# Side-chain swaps in a nanobody against a Pseudomonas DUF2622 protein

The target was a DUF2622 domain-containing protein from Pseudomonas, possibly just one domain of it. The site was a mostly helical surface of charged and nonpolar residues, with a short stretch of loop.

Target sequence: MANYMVRVEIFKADSEEYADLHKALEALGLKRTVQGDNGVLRMPPGTYYGASSLGTYELREKVKTIAAPFSYPADPSVFVSESSDWSGWLRLA

Starting nanobody sequence: QVQLVESGGGLVQAGGSLRLSCAASGSIISDNTVGWYRQAPGKQRELVAAIRRSGIIIYADSVKGRFTLSRDNAKNTVYLQMNSLKPEDTAVYYCNVHSDLPYWGQGTQVTVSS

Predicted starting complex, target first:
């Protein structure tokens, strides 16, 4: 089990499609928020954080599959990085 | 929980055609992005085609020109017409609405023989 930061870019999605993407990625444990010292903080757009037992390659492939129906005409861009520590300057969620 | 029923799979010769159906209760098909996915043994599941609520249809590059996705909102059903089938199309095919990802049903087997 490791923590991951995941950045997803999709093209020509509307606000409803972004909401659907967020919900699907949350079901994988990838949330748009992190727990900070002063409360729950909002990650930048398209940025997710969470734990997974999958490695970077396998997690990337699952995220790509979930994002695919929301990105047109270009394929989604997906970047996955294992995180051992994080620091942020983020708004309260 | 959405209940989706995939059907229409089977064994077909290369070059042949199959039509898969994905039926749901209620209006779930018209209210959601609906996708067909496939998984071959030893491979990861991949998107084959999806139709958004807007009517925009997305196809994987490997199936463009051969597969056609359509939706019948009155019957709450999505169809995948698969033409010019190849052995590499052999897989279990899954229908899913976006709200149920990453959860999956049993799917329908498509086997394309040479």

All structures and outcomes here were computed rather than measured, and real binding may differ. Numbering runs sequentially along each chain, with no antibody scheme. Swapped residues belong to the nanobody, and their partners to the target. Each step was built on and compared with the working design, the best so far.

## Step 1: Ile56 to Val, His98 to Ile

Ile56 in CDR2 and His98 in CDR3 had no assignable contacts, since the starting nanobody could not be docked confidently. The variant came out ahead in the prediction and became the working design. Ile98 packed against the target's Ile66, Pro69 and Phe70, while Val56 found no steady partner. A nonpolar side chain plausibly suited that greasy patch, though the swaps were not tested separately.

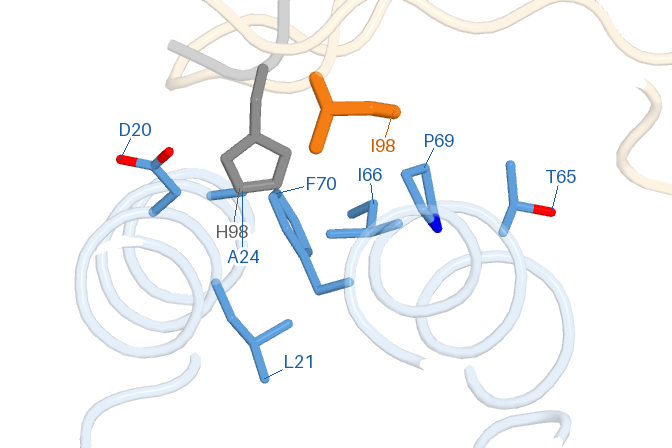
His98 to Ile near the target's Ile66, Pro69 and Phe70, with the old side chain gray, the new one orange and target residues blue. In every panel, a dashed line is a polar contact in that particular model; the description keeps to bonds found in a majority of the models.

## Step 2: Ser54 to Gly, Ile58 to Tyr, Ser99 to Leu

In CDR2, Ser54 grazed Glu16 and Glu17, and Ile58 rested on Pro69 and Tyr72. Ser99 in CDR3 brushed Ala24 and Ala27. The swaps were expected to hurt badly and were dropped. No reliable pose remained; perhaps tyrosine fitted poorly where isoleucine had packed.

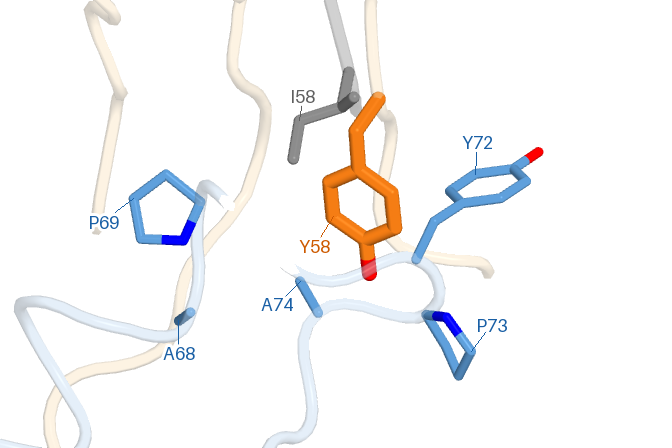
Ile58 to Tyr beside the target's Pro69 and Tyr72.

## Step 3: Arg53 to Gln, Ile98 to Leu, Ser99 to Ala

Arg53 in CDR2 formed salt bridges with Glu16 and Asp20, Ile98 covered the nonpolar patch, and Ser99 made only glancing contact. This version fell far behind in the prediction and could not be placed confidently. Neutral glutamine cannot form salt bridges, a likely cost.

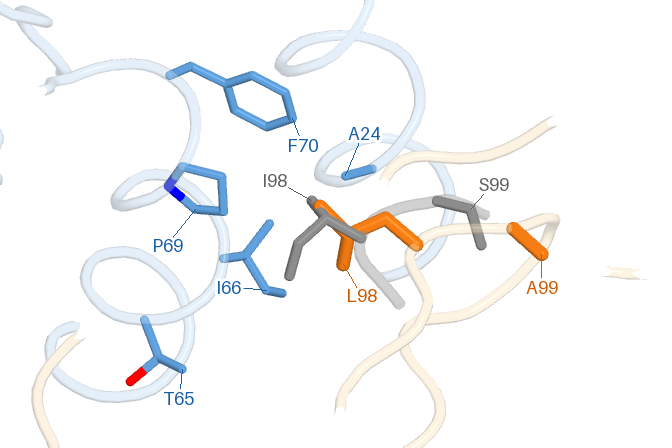
Ile98 to Leu and Ser99 to Ala near the target's Ala24, Ile66 and Phe70.

## Step 4: Thr33 to Phe, Arg52 to Lys

Thr33 in CDR1 lay against Pro69 and Phe70. Arg52 in CDR2 packed on Glu17 and Phe70, salt-bridged to Glu17 and hydrogen-bonded to the Pro69 backbone. The prediction put this pair far behind, with no dependable pose. Lysine keeps the charge but lacks arginine's flat, branched hydrogen-bonding tip, and phenylalanine may have crowded the interface.

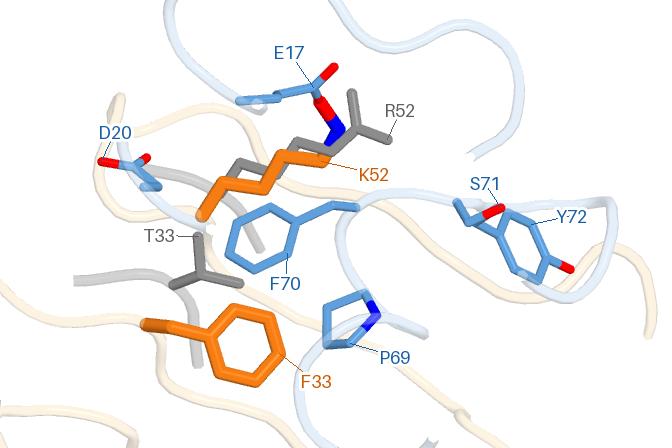
Thr33 to Phe and Arg52 to Lys near the target's Glu17, Pro69 and Phe70.

## Step 5: Thr33 to Val, Arg53 to Gln, Leu101 to Ser

Thr33 touched Pro69 and Phe70, Arg53 paired with Glu16 and Asp20, and Leu101 in CDR3 had no steady partner. The set was expected to hurt, and its docking was uncertain. Valine nearly matches threonine in shape, so the lost charge seemed the likelier cause.

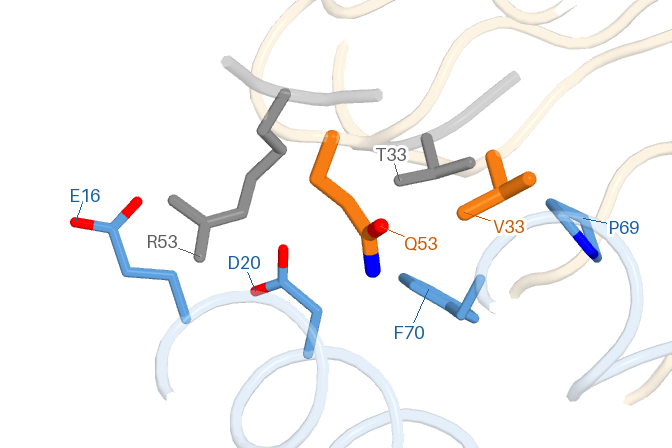
Thr33 to Val and Arg53 to Gln near the target's Glu16, Asp20 and Phe70.

## Step 6: Arg52 to Trp, Ser54 to Tyr

Arg52 linked Glu17 to the Pro69 backbone, while Ser54 skimmed Glu16 and Glu17. The variant came out far behind in the prediction, without a settled pose. Bulky, uncharged rings were probably a poor match for these acids.

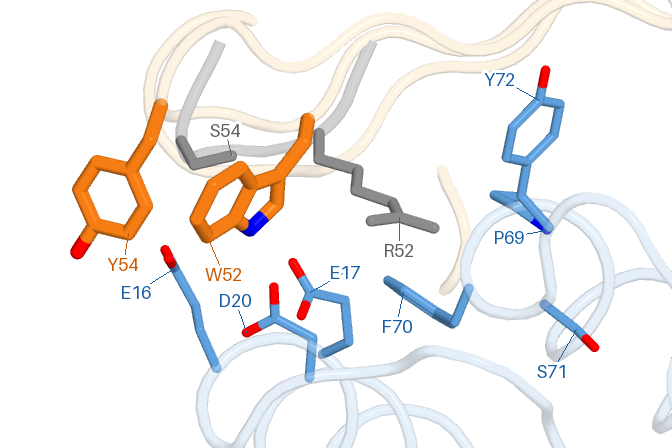
Arg52 to Trp and Ser54 to Tyr, overlaid on the earlier pose, near the target's Glu16 and Glu17.

## Step 7: Arg52 to Ile, Arg53 to Pro, Pro102 to Ser

The two arginines engaged Glu16, Glu17 and Asp20, whereas Pro102 in CDR3 made no lasting contact. These swaps were expected to hurt greatly. The nanobody had no clear placement, plausibly because both charged anchors were gone.

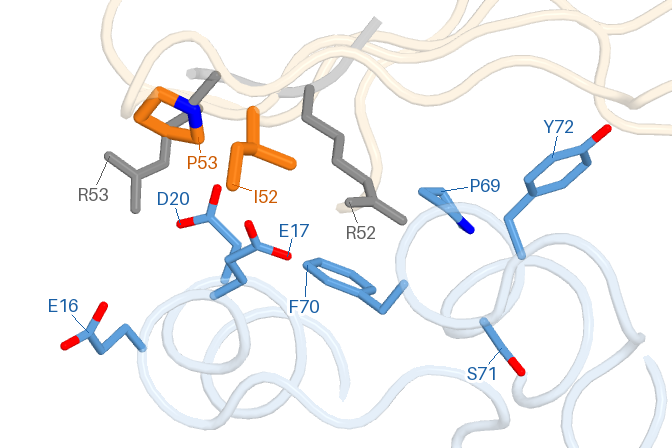
Arg52 to Ile and Arg53 to Pro near the target's Glu16, Glu17 and Asp20.

## Step 8: Arg53 to His, Asp100 to Leu

Arg53 bridged to Glu16 and Asp20; Asp100 in CDR3 had no regular partner. The result was behind in the prediction and lacked a trustworthy pose. Histidine, shorter and mostly neutral, probably could not hold the acids.

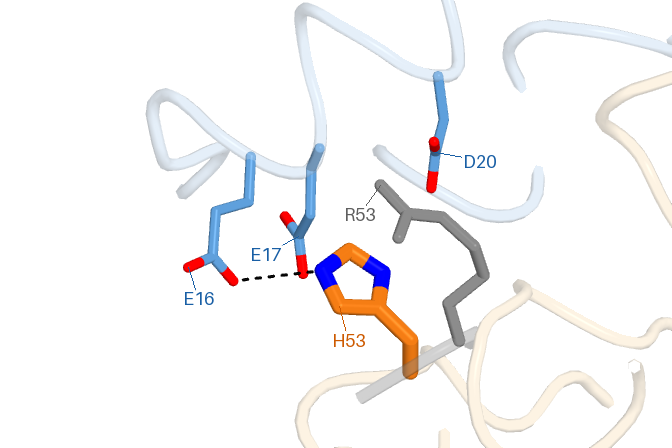
Arg53 to His near the target's Glu16 and Asp20.

## Step 9: Ser54 to Asp, Ile58 to Leu, Ser99 to Gln

Both serines sat at the fringe of the interface, and Ile58 packed on Pro69 and Tyr72. The prediction placed the variant far behind, with its docking unresolved. Aspartate may have been repelled by Glu16 and Glu17, or leucine's different branching may have spoiled the packing.

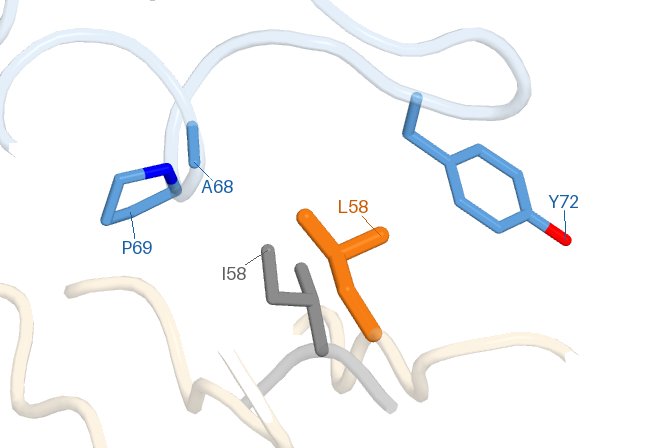
Ile58 to Leu beside the target's Pro69 and Tyr72.

## Step 10: Ile98 to Met, Asp100 to Pro

Ile98 contacted Ile66, Pro69 and Phe70, while Asp100 had no steady contact. The pair was expected to help and entered the working design. Met98 kept only Ile66, but Pro100 packed on Lys23 and the nanobody's Leu101 reached Ala27. Framework Leu47 lost Pro69. Proline may have steadied CDR3 against the helix, although neither swap could be credited alone.

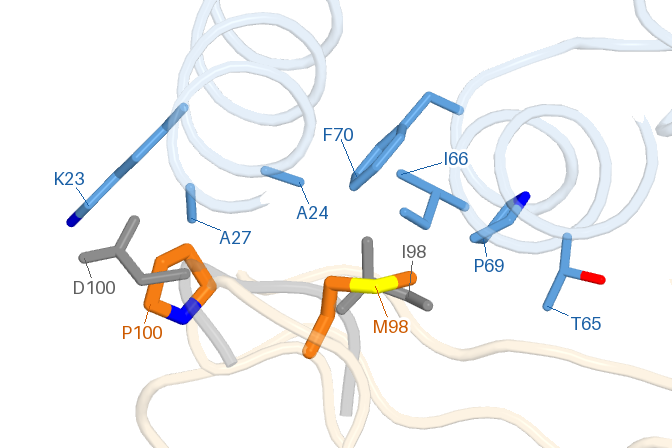
Ile98 to Met and Asp100 to Pro near the target's Lys23, Ala27 and Ile66.

## Step 11: Thr33 to Met, Arg52 to Tyr

Thr33 still met Pro69 and Phe70. Arg52 held Glu17 and now hydrogen-bonded to the backbones of both Pro69 and Phe70. The variant landed far behind in the prediction, with no convincing pose. Tyrosine presumably could not reproduce that polar network.

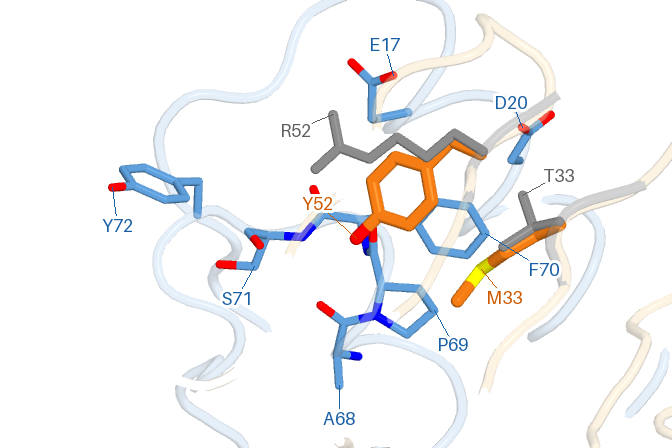
Thr33 to Met and Arg52 to Tyr, overlaid on the earlier pose, near the target's Glu17, Pro69 and Phe70.

## Step 12: Arg52 to Met, Met98 to Ala

Arg52 paired with Glu17, and Met98 leaned on Ile66. The swaps were expected to hurt severely, and confidence in the pose vanished. Methionine offers length without charge, and alanine probably left the nonpolar patch uncovered.

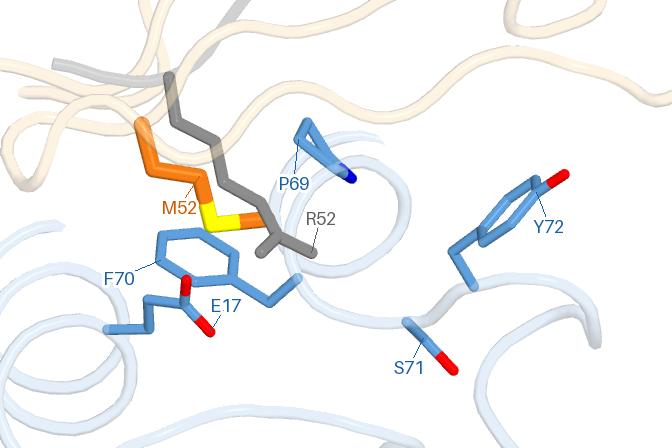
Arg52 to Met near the target's Glu17 and Phe70.

## Step 13: Pro100 to Leu, Leu101 to Trp

Pro100 rested on Lys23 and Leu101 on Ala27. This design came out behind in the prediction. Leu100 had no steady contact, Trp101 packed on Ala24 and Ile66, and the pose shifted. The nanobody gained contacts through Arg45, Leu47 and Arg52, but Thr33 left Pro69, and framework Tyr37 and Gln44 lost hydrogen bonds to the target's Thr65 backbone and Tyr57. Accommodating the large ring may have cost more than it returned.

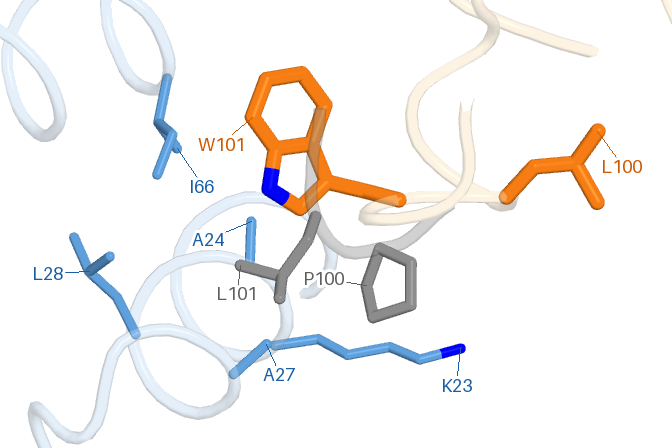
Pro100 to Leu and Leu101 to Trp near the target's Lys23, Ala24 and Ile66.

## Step 14: Thr33 to Gly, Ile58 to Leu

Both residues packed on Pro69, and Thr33 also met Phe70. The prediction left this variant far behind, with no firm placement. Removing one side chain and reshaping the other likely loosened the fit around Pro69.

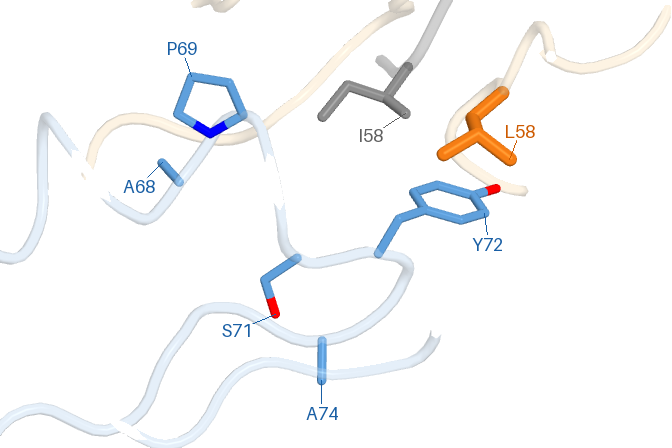
Ile58 to Leu near the target's Pro69 and Tyr72.

## Step 15: Arg52 to Gly, Pro102 to Glu

Arg52 held Glu17, and Pro102 by now touched Ile66. These changes were expected to hurt heavily, and no credible pose emerged. Glycine removed the salt bridge, while glutamate probably brought charge against a nonpolar surface.

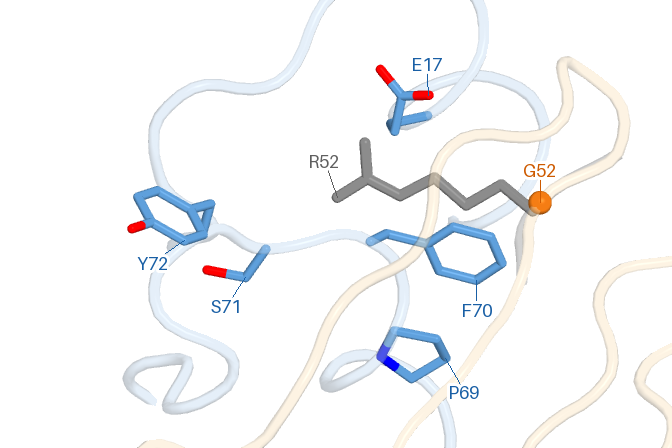
Arg52 to Gly, overlaid on the earlier pose, near the target's Glu17 and Phe70.

## Step 16: Ile58 to Phe, Pro100 to Tyr

Ile58 sat against Pro69 and Pro100 against Lys23. The variant finished far behind in the prediction, its docking uncertain. The old contacts did not reveal which swap was responsible.

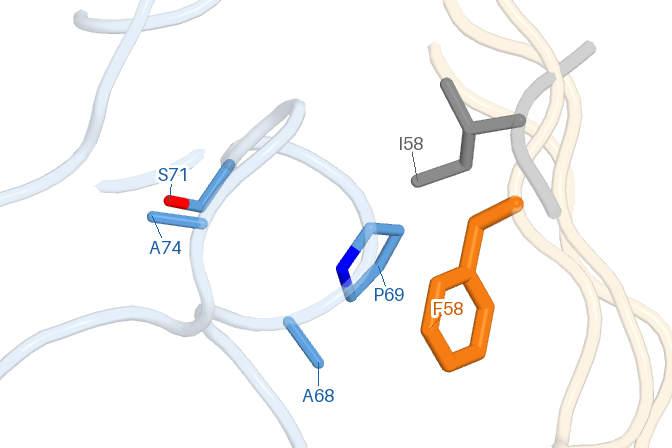
Ile58 to Phe near the target's Ala68 and Pro69.

## Step 17: Met98 to Tyr, Pro100 to Asp, Pro102 to Ile

Met98 and Pro102 both touched Ile66, and Pro100 touched Lys23. The trio came out far ahead in the prediction and became the working design. Tyr98 packed on Ala24, Ile66, Pro69 and Phe70 and hydrogen-bonded to the Ile66 backbone. Ile102 covered Ala24, Ala27 and Ile66, while the restored Asp100 only grazed Lys23 and Ala27. The nanobody's Leu47 regained Pro69, and its Leu101 lost Ala27. Fuller coverage of the nonpolar patch plus a hydrogen bond plausibly explained the gain, though no swap was isolated.

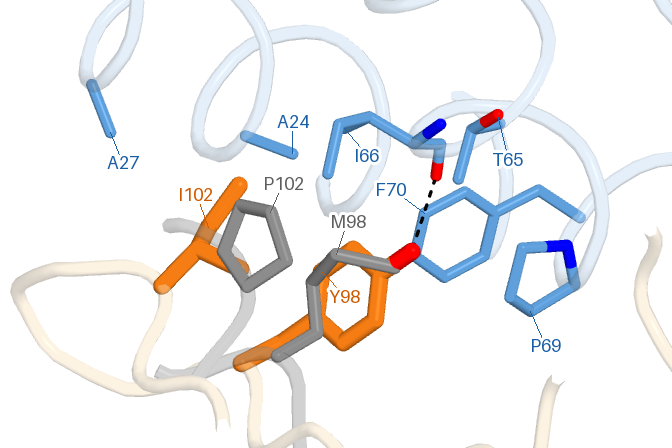
Met98 to Tyr and Pro102 to Ile near the target's Ala24, Ala27, Ile66 and Phe70.

## Step 18: Arg52 to Asn, Arg53 to Lys, Ile102 to Phe

The arginines paired with Glu16, Glu17 and Asp20, and Ile102 lay on Ala24, Ala27 and Ile66. The set was expected to hurt sharply and gave no secure pose. Asparagine lacks both reach and charge, which lysine next door apparently could not offset; phenylalanine may also have been too large.

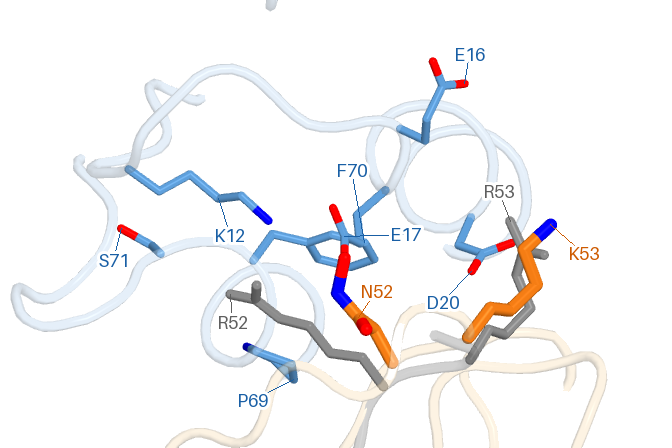
Arg52 to Asn and Arg53 to Lys near the target's Glu16, Glu17 and Asp20.

## Step 19: Tyr59 to Leu, Asp100 to Arg

Tyr59 in CDR2 had no steady partner, and Asp100 brushed Lys23 and Ala27. The variant came out behind in the prediction and was set aside. Leu59 grazed Tyr72, framework Lys64 packed on that same residue, and Arg100 kept the aspartate's light contacts. Repulsion from Lys23 was possible, but the contacts did not clearly explain the result.

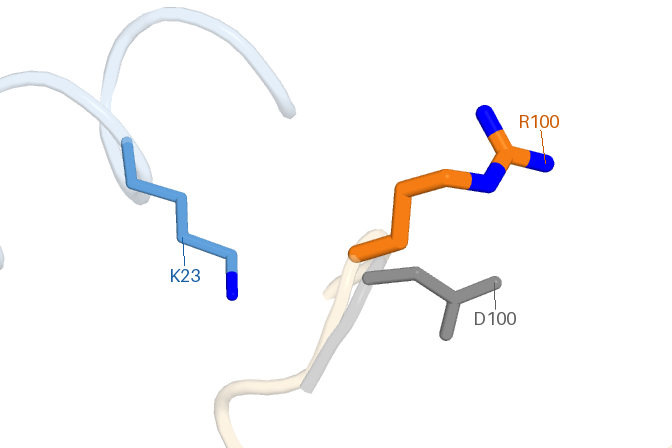
Asp100 to Arg beside the target's Lys23.

## The final design and what the target wants

The step 17 design was the best overall. It carried Ile56 to Val, His98 to Tyr and Pro102 to Ile, and came out far ahead of the start, with a confidently predicted interface.

Final nanobody sequence: QVQLVESGGGLVQAGGSLRLSCAASGSIISDNTVGWYRQAPGKQRELVAAIRRSGVIIYADSVKGRFTLSRDNAKNTVYLQMNSLKPEDTAVYYCNVYSDLIYWGQGTQVTVSS

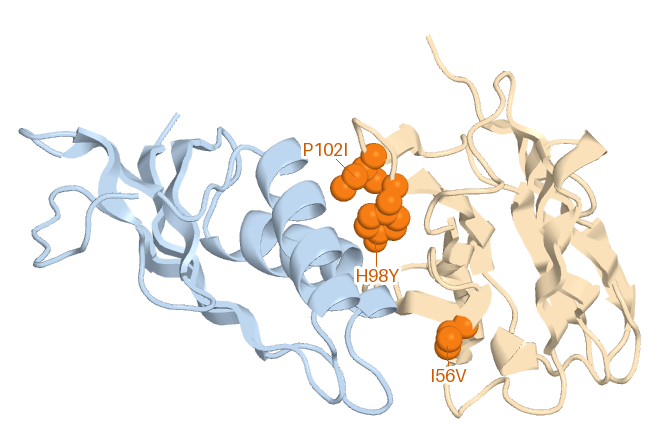
The final complex, with the target pale blue, the nanobody pale orange and side chains that differ from the start as orange spheres.

The predictions favor arginines at nanobody positions 52 and 53, facing the target's acidic Glu16, Glu17 and Asp20. Every variant that replaced either one lost its pose, even with lysine, although other swaps always came along.

They also favor broad CDR3 coverage of the target's nonpolar Ala24, Ala27, Ile66, Pro69 and Phe70. This was best supplied by tyrosine at 98, which both packed and hydrogen-bonded, together with isoleucine at 102.

Around these anchors, the nanobody's small Thr33 packed on Phe70, Ala50 and Leu47 on Pro69, and Trp104 on Thr65 and Ile66. Its Tyr37, Gln44 and Lys64 hydrogen-bonded to the target's Thr65 backbone, Tyr57 and Tyr72, respectively.

With the caution that swaps were always tried in groups, the predictions favor keeping Thr33 and Ile58, although the latter was not among the final contacts. They argue against removing positive charge opposite the acids, placing charge against the nonpolar patch, or adding bulk at 101 that may displace the framework's hydrogen bonds.